The surface that this nanobody covers on its target, a RelE/ParE family toxin of a type II toxin-antitoxin system from Bacteroidota, consists of a strand near the N-terminus and the helices that follow it. All structures and binding effects described here are computed, and none has been measured.

The target sequence is: MKREVVITPLAFYEIENLFEFLVLKWNHKVKTKFSNKLNDIINLIADDPEMFPVSNKSRRIRKCVISKQSILFYKFNDKHIVILSLFDTRQDPNKINKIK

The starting binder, numbered sequentially rather than by an antibody scheme, is: QVQLQESGGGLVQAGGSLRLSCAASGSTSGIYLMGWYRQAPGKQRELVAAIRDNGIRAYANSVKGRFTISRDNAANTVYLQMNSLKPEDTAVYYCNVKKTVSDRSIADYWGQGTQVTVSS

The two are predicted to dock like this:
């Protein structure tokens, strides 16, 4: 049975803030393009969760570069893909240490 | 304009279950996120669960494994199945919907809230 994809409250907040930023700064077309790219990457992860490299912080946490500004952090088990963070690369790198 | 109709709240004993529903009507085109928030007296409103138009779900840590969010896209209705209820789940539960409205704006709609009370 295929793994369920679930996002954490942190990732939920980060995605919503980014989407609002993209709409206000640019337009819905830019937000939709990013949303489609994010969805495509999540589908790739669901098909092969080991496709992207492990994070330096933990062997169980993996990362995928979405864009120059965004890195997706996730983990998985037999039943779930858990999206941990959509990290803005312009933030303090020490905030990566809080992703679980 | 979007109108939200919540139902399913009430009084239940600890360990019990409730099912909330929220139907969206009106200008529902462009809805991309539906969810539930809650607010207990003296506390800030917090995310309980949300579901995107692509089916991806988010849950607060305090409800994970006990609550399940689902949606019926044809009916523009979101459901929250709440199992193993605890007194700390007591709050007013609000339905929330986000949609695109124009090229550069997002609209955020809230229900009036439904009380959930869990007695010990």
């Amino acid at each position: 049975m295929k793994r369920e994809v679930v996002i954490t409250p942190l990732a939920f907040y980060e995605i919503e803030n980014l989407f609002e930023f993209l709409v206000l700064k640019w337009n819905h077309k830019v937000k939709t393009k990013f949303s489609n790219k994010l969805n495509d990457i999540i589908n790739l992860i669901a098909d092969d969760p080991e496709m992207f490299p492990v994070s330096n912080k933990s062997r169980r946490i993996r990362k995928c570069v979405i864009s120059k500004q965004s890195i997706l952090f996730y983990k998985f088990n037999d039943k779930h893909i858990v999206i941990l963070s959509l990290f803005d690369t312009r933030q303090d790198p020490n905030k990566i240490n809080k992703i679980k | 304009q979007v109108q939200l109709q919540e139902s399913g709240g009430g009084l239940v004993q600890a360990g019990g279950s409730l099912r909330l529903s929220c139907a969206a009507s009106g200008s529902t085109s462009g809805i991309y996120l539906m969810g539930w928030y809650r607010q207990a007296p003296g506390k800030q409103r917090e995310l309980v669960a949300a579901i995107r138009d692509n089916g991806i779900r988010a849950y607060a840590n305090s409800v994970k494994g006990r609550f399940t969010i689902s949606r019926d896209n044809a009916a523009n209705t979101v459901y929250l199945q709440m199992n193993s209820l605890k007194p700390e789940d007591t709050a007013v539960y609000y339905c929330n919907v986000k949609k695109t409205v124009s090229d550069r704006s997002i609209a955020d709609y809230w229900g009036q809230g439904t009380q959930v009370t869990v007695s010990s």

The binder's CDR2 lies along the target strand at Val5 and Ile7, residues from CDR1, CDR2 and the framework gather around target Phe12, and CDR3 reaches from Glu16 to His28. Each variant carries one replacement and is compared with the template, the best design up to that point.

The predicted affinity conferred by Y59F in CDR2 roughly equals that of the template. Tyrosine and phenylalanine both only graze target Ile7 and Pro9, so the hydroxyl appears to contribute little.

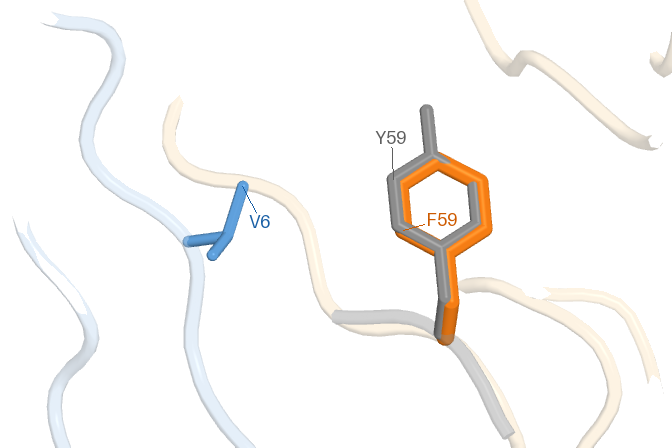
Y59F is shown near target Val6, with the old side chain gray, the new one orange and target residues blue. Throughout, dashed lines are the polar contacts of just the one model drawn; the discussion ignores those that don't recur across predictions.

Following L33G in CDR1, the binder is expected to bind far less tightly. Leu33 packs against target Phe12 and Glu16, whereas the glycine variant cannot be placed reliably on the target. Removing the side chain probably leaves a cavity beside the aromatic ring.

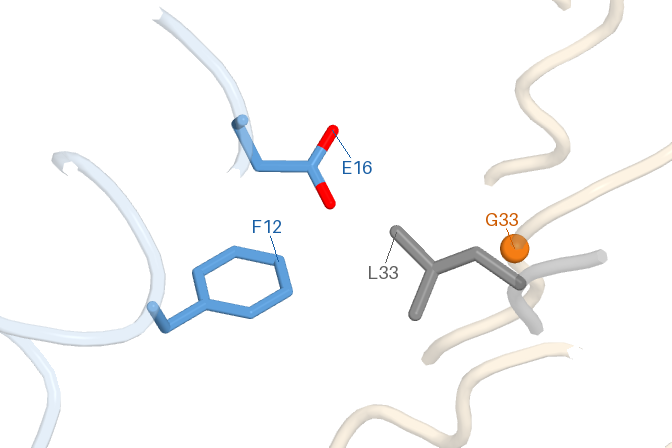
L33G is shown with target Phe12 and Glu16.

S102H in CDR3 is predicted to make little difference. Ser102 brushes target His28, and histidine finds no lasting partner, which suggests that this position lies outside the working interface.

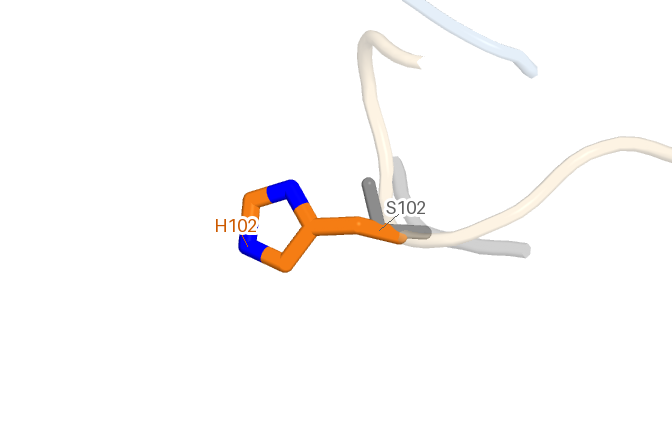
S102H is shown with no target residue close enough to draw.

With R57I in CDR2, the computed verdict is weaker binding. Arg57 forms a backbone-to-backbone hydrogen bond with target Ile7, while isoleucine makes only glancing contact with Val5, Val6 and Ile7. A side chain branched close to the main chain may disturb this pairing, although it takes no direct part in the bond.

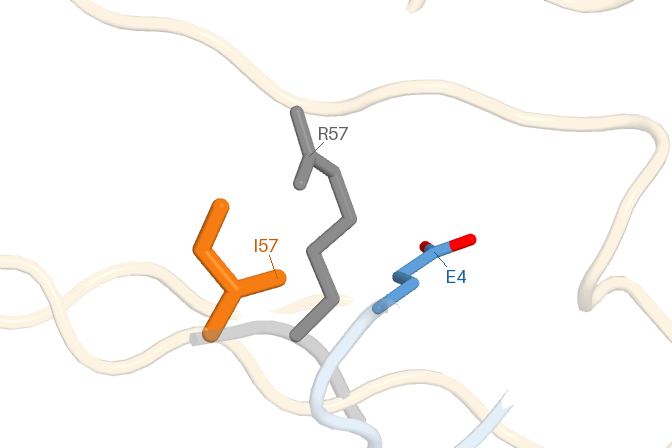
R57I is shown with target Glu4.

Following R104K in CDR3, predicted binding is essentially unaltered. Both residues hydrogen-bond to the backbone of target Trp26, so either long, basic side chain seems adequate.

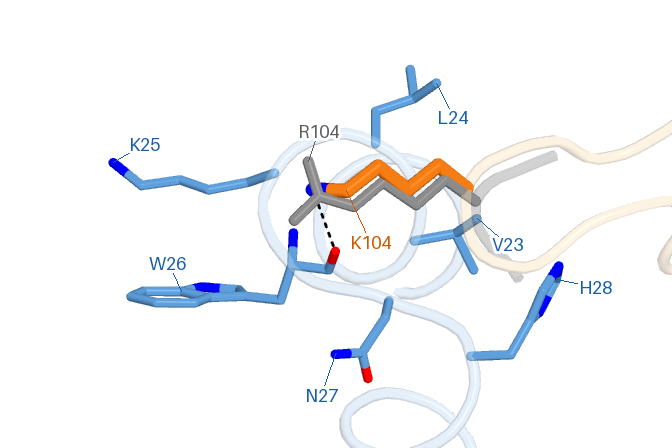
R104K is shown with the target segment from Val23 to His28.

The modelled affinity conferred by Y59R is about that of the template. Where tyrosine hardly meets the target, arginine forms a salt bridge with Glu4, packs against Val6 and pairs its backbone with Ile7. These additions do not explain the neutral result, though an exposed salt bridge often gains little over hydration of the separate charges.

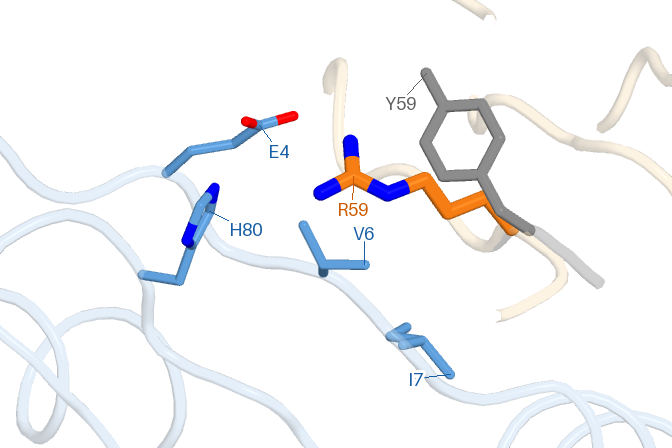
Y59R is shown with target Glu4, Val6, Ile7 and His80.

Following S105T in CDR3, the binder is expected to bind about as tightly as before. Serine and threonine alike only skim target Val23, and the extra methyl group finds no new packing.

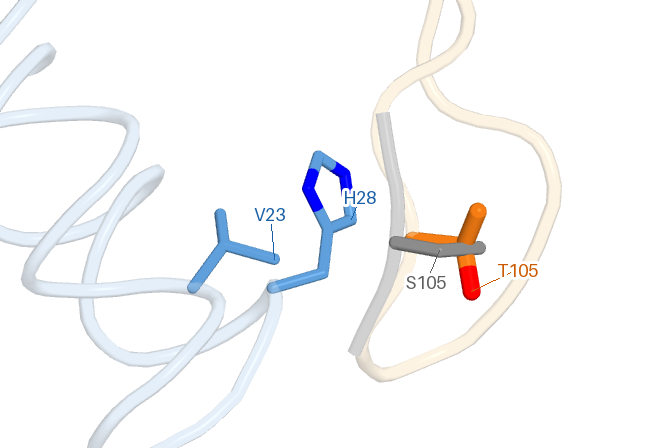
S105T is shown with target Val23 and His28.

A50K in CDR2 is predicted to impair binding severely. Ala50 sits against target Phe12, and with lysine no dependable binding arrangement emerges. A long, charged side chain probably cannot fit into this close, nonpolar contact.

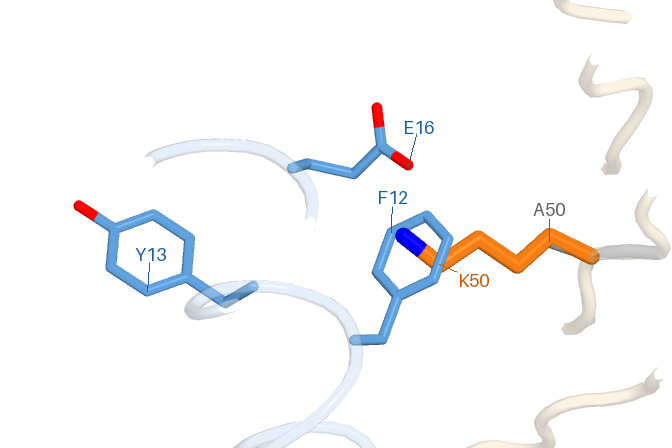
A50K, laid onto the template's pose, is shown with target Phe12, Tyr13 and Glu16.

With K98R in CDR3, the computed verdict is improved binding. Lys98 packs against target Glu16 and forms a salt bridge with Glu20. Arginine forms salt bridges with both and packs against Glu20, while binder Tyr32 gains a hydrogen bond to Glu16. The broad guanidinium group seems better able than an amine to span two carboxylates one helical turn apart. This variant becomes the template.

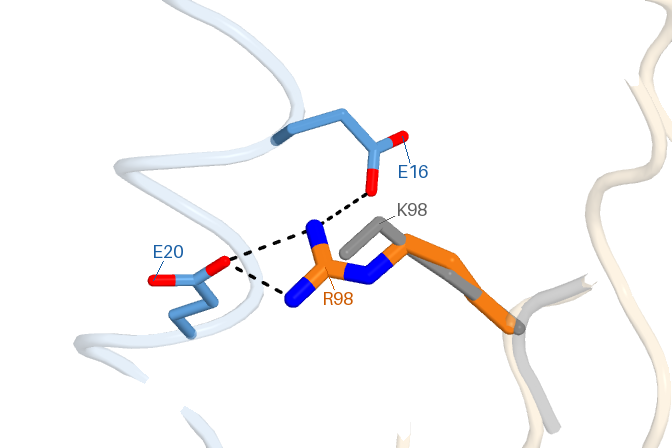
K98R is shown with target Glu16 and Glu20.

Following D103G in CDR3, predicted binding is little changed. Glycine keeps the backbone hydrogen bond that aspartate makes with target His28, so the side chain appears dispensable. Binder Tyr32 and Thr100 gain packing on target Phe19 and Lys31, respectively, without evident net benefit.

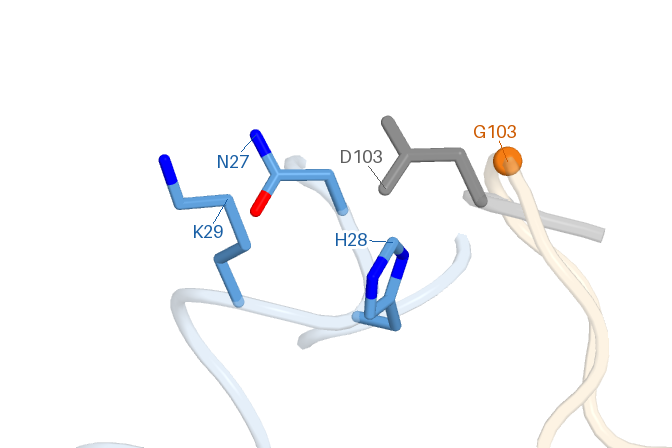
D103G is shown with target Asn27, His28 and Lys29.

The predicted affinity conferred by Y59R, now in the presence of Arg98, approximately matches that of the template. Arginine again trades tyrosine's marginal contacts for a salt bridge with target Glu4, packing on Val6 and a backbone bond with Ile7, while binder Ile56 loses its packing on Val5. In neither background do the extra contacts yield a clear gain.

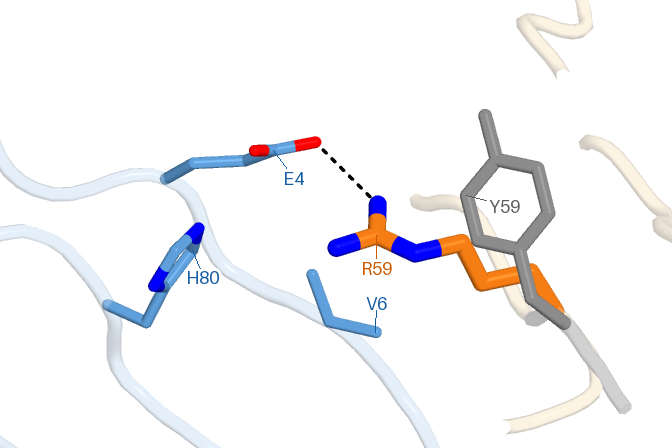
Y59R, made alongside Arg98, is shown with target Glu4, Val6 and His80.

Following R52Y in CDR2, the binder is expected to bind more tightly. Arg52 offers a salt bridge to target Glu16. Tyrosine engages that glutamate through a hydrogen bond and also packs against Ile7, Phe12 and Glu16, while binder Tyr32 gains packing on Glu16 and Phe19. A ring with a polar tip plausibly suits this boundary between hydrophobic and acidic surface, especially as Arg98 already supplies a countercharge. The template now carries K98R and R52Y.

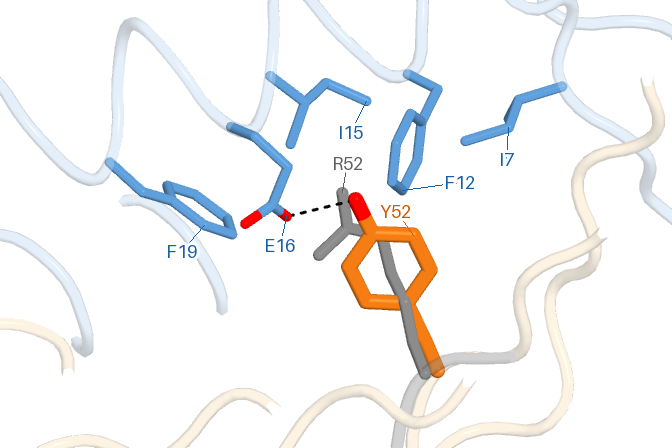
R52Y is shown with target Ile7, Phe12, Ile15, Glu16 and Phe19.

Y52F is predicted to impair binding. Phenylalanine packs against target Phe12, Ile15 and Phe19, giving up tyrosine's contacts with Ile7 and Glu16. Binder Tyr32 also loses its hold on Glu16, and Asn54 its hydrogen bond to target Asn39. New packing by Arg98 on Glu16 and Thr100 on Val23 evidently does not compensate. The hydroxyl therefore seems to position the ring and support the surrounding polar network, so Tyr52 is retained.

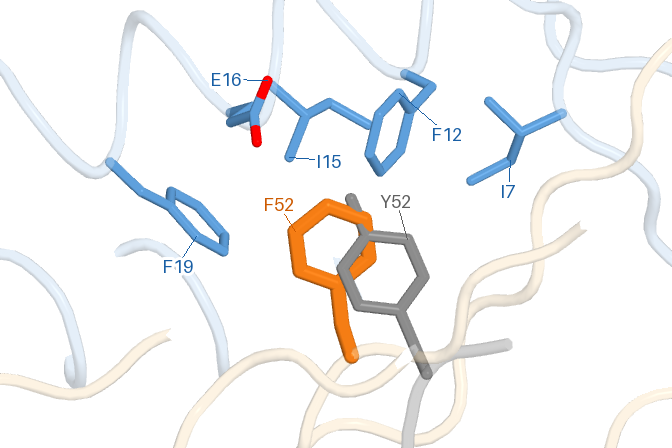
Y52F is shown with target Ile7, Phe12, Ile15, Glu16 and Phe19.

With A50S, the computed verdict is about steady. Serine packs against target Phe12 as alanine does. Taken with the lysine variant, this suggests that the site tolerates mild polarity provided the side chain stays small.

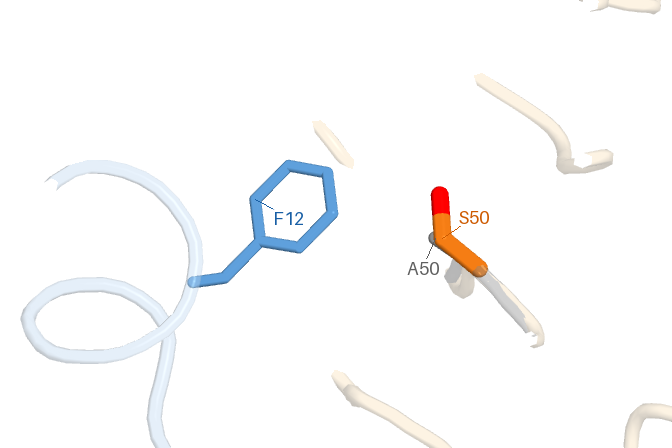
A50S is shown with target Phe12.

Following L33Y, predicted binding is greatly reduced. Like leucine, tyrosine packs against target Phe12 and Glu16. Elsewhere, binder Ile106 loses contact with target Phe19, and Tyr59 gains a backbone bond with Ile7. These changes hardly account for so large an effect, but the bulkier ring may crowd the site. Since glycine also fares badly, the position seems to need a side chain of about leucine's size.

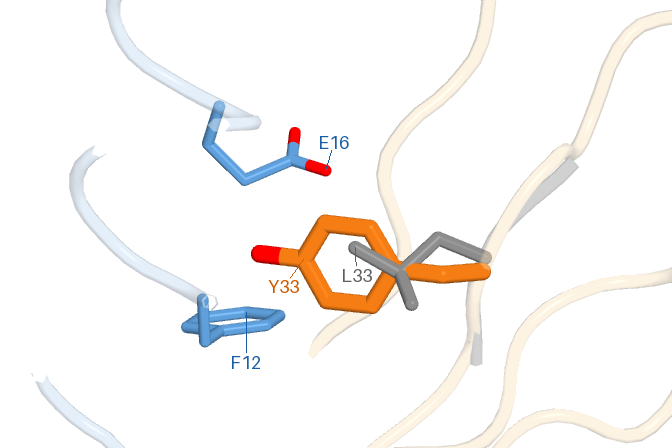
L33Y is shown with target Phe12 and Glu16.

The predicted affinity conferred by I56P in CDR2 exceeds that of the template. Isoleucine packs against target Val5, Ile7 and Ile42. Proline keeps only the first two, but the neighboring binder Arg57 gains a backbone hydrogen bond with Val5. By restricting the main chain, proline may hold CDR2 in a shape that pairs better with the target strand. This replacement is carried forward.

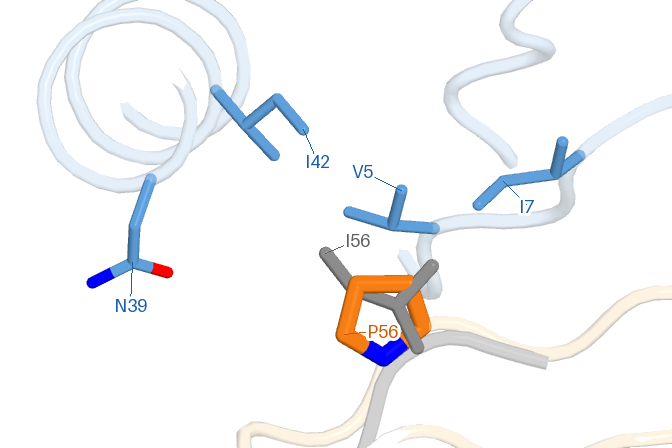
I56P is shown with target Val5, Ile7, Asn39 and Ile42.

The best design overall combines K98R, R52Y and I56P. Its interface is modelled with confidence, and it is predicted to bind far better than the starting nanobody.

Its sequence is: QVQLQESGGGLVQAGGSLRLSCAASGSTSGIYLMGWYRQAPGKQRELVAAIYDNGPRAYANSVKGRFTISRDNAANTVYLQMNSLKPEDTAVYYCNVRKTVSDRSIADYWGQGTQVTVSS

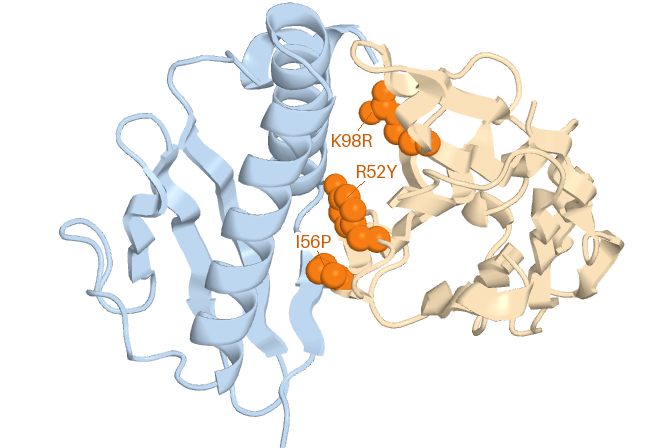
The final complex is shown with the target pale blue, the binder pale orange and the side chains that differ from the start as orange spheres.

The predictions favor a binder that fits closely around target Phe12, with a medium-sized aliphatic residue such as leucine at position 33 and a small one, alanine or serine, at 50. Binder Leu47 and Ala58 complete this patch. Along the acidic helix, they favor arginine at 98 to bridge target Glu16 and Glu20, and tyrosine at 52 to combine packing with a hydrogen bond to Glu16, assisted by Tyr32. At the target strand, they favor proline at 56 and arginine at 57, whose backbone pairs with Val5 and Ile7 and whose side chain reaches Glu4 in the final model.

The changes to avoid, by the same predictions, are glycine or a bulky ring at 33, a long charged residue at 50, loss of the hydroxyl at 52 and isoleucine at 57. Binder positions 59 and 102 to 105 tolerate the replacements tried but gain nothing clear from them, even where new contacts appear.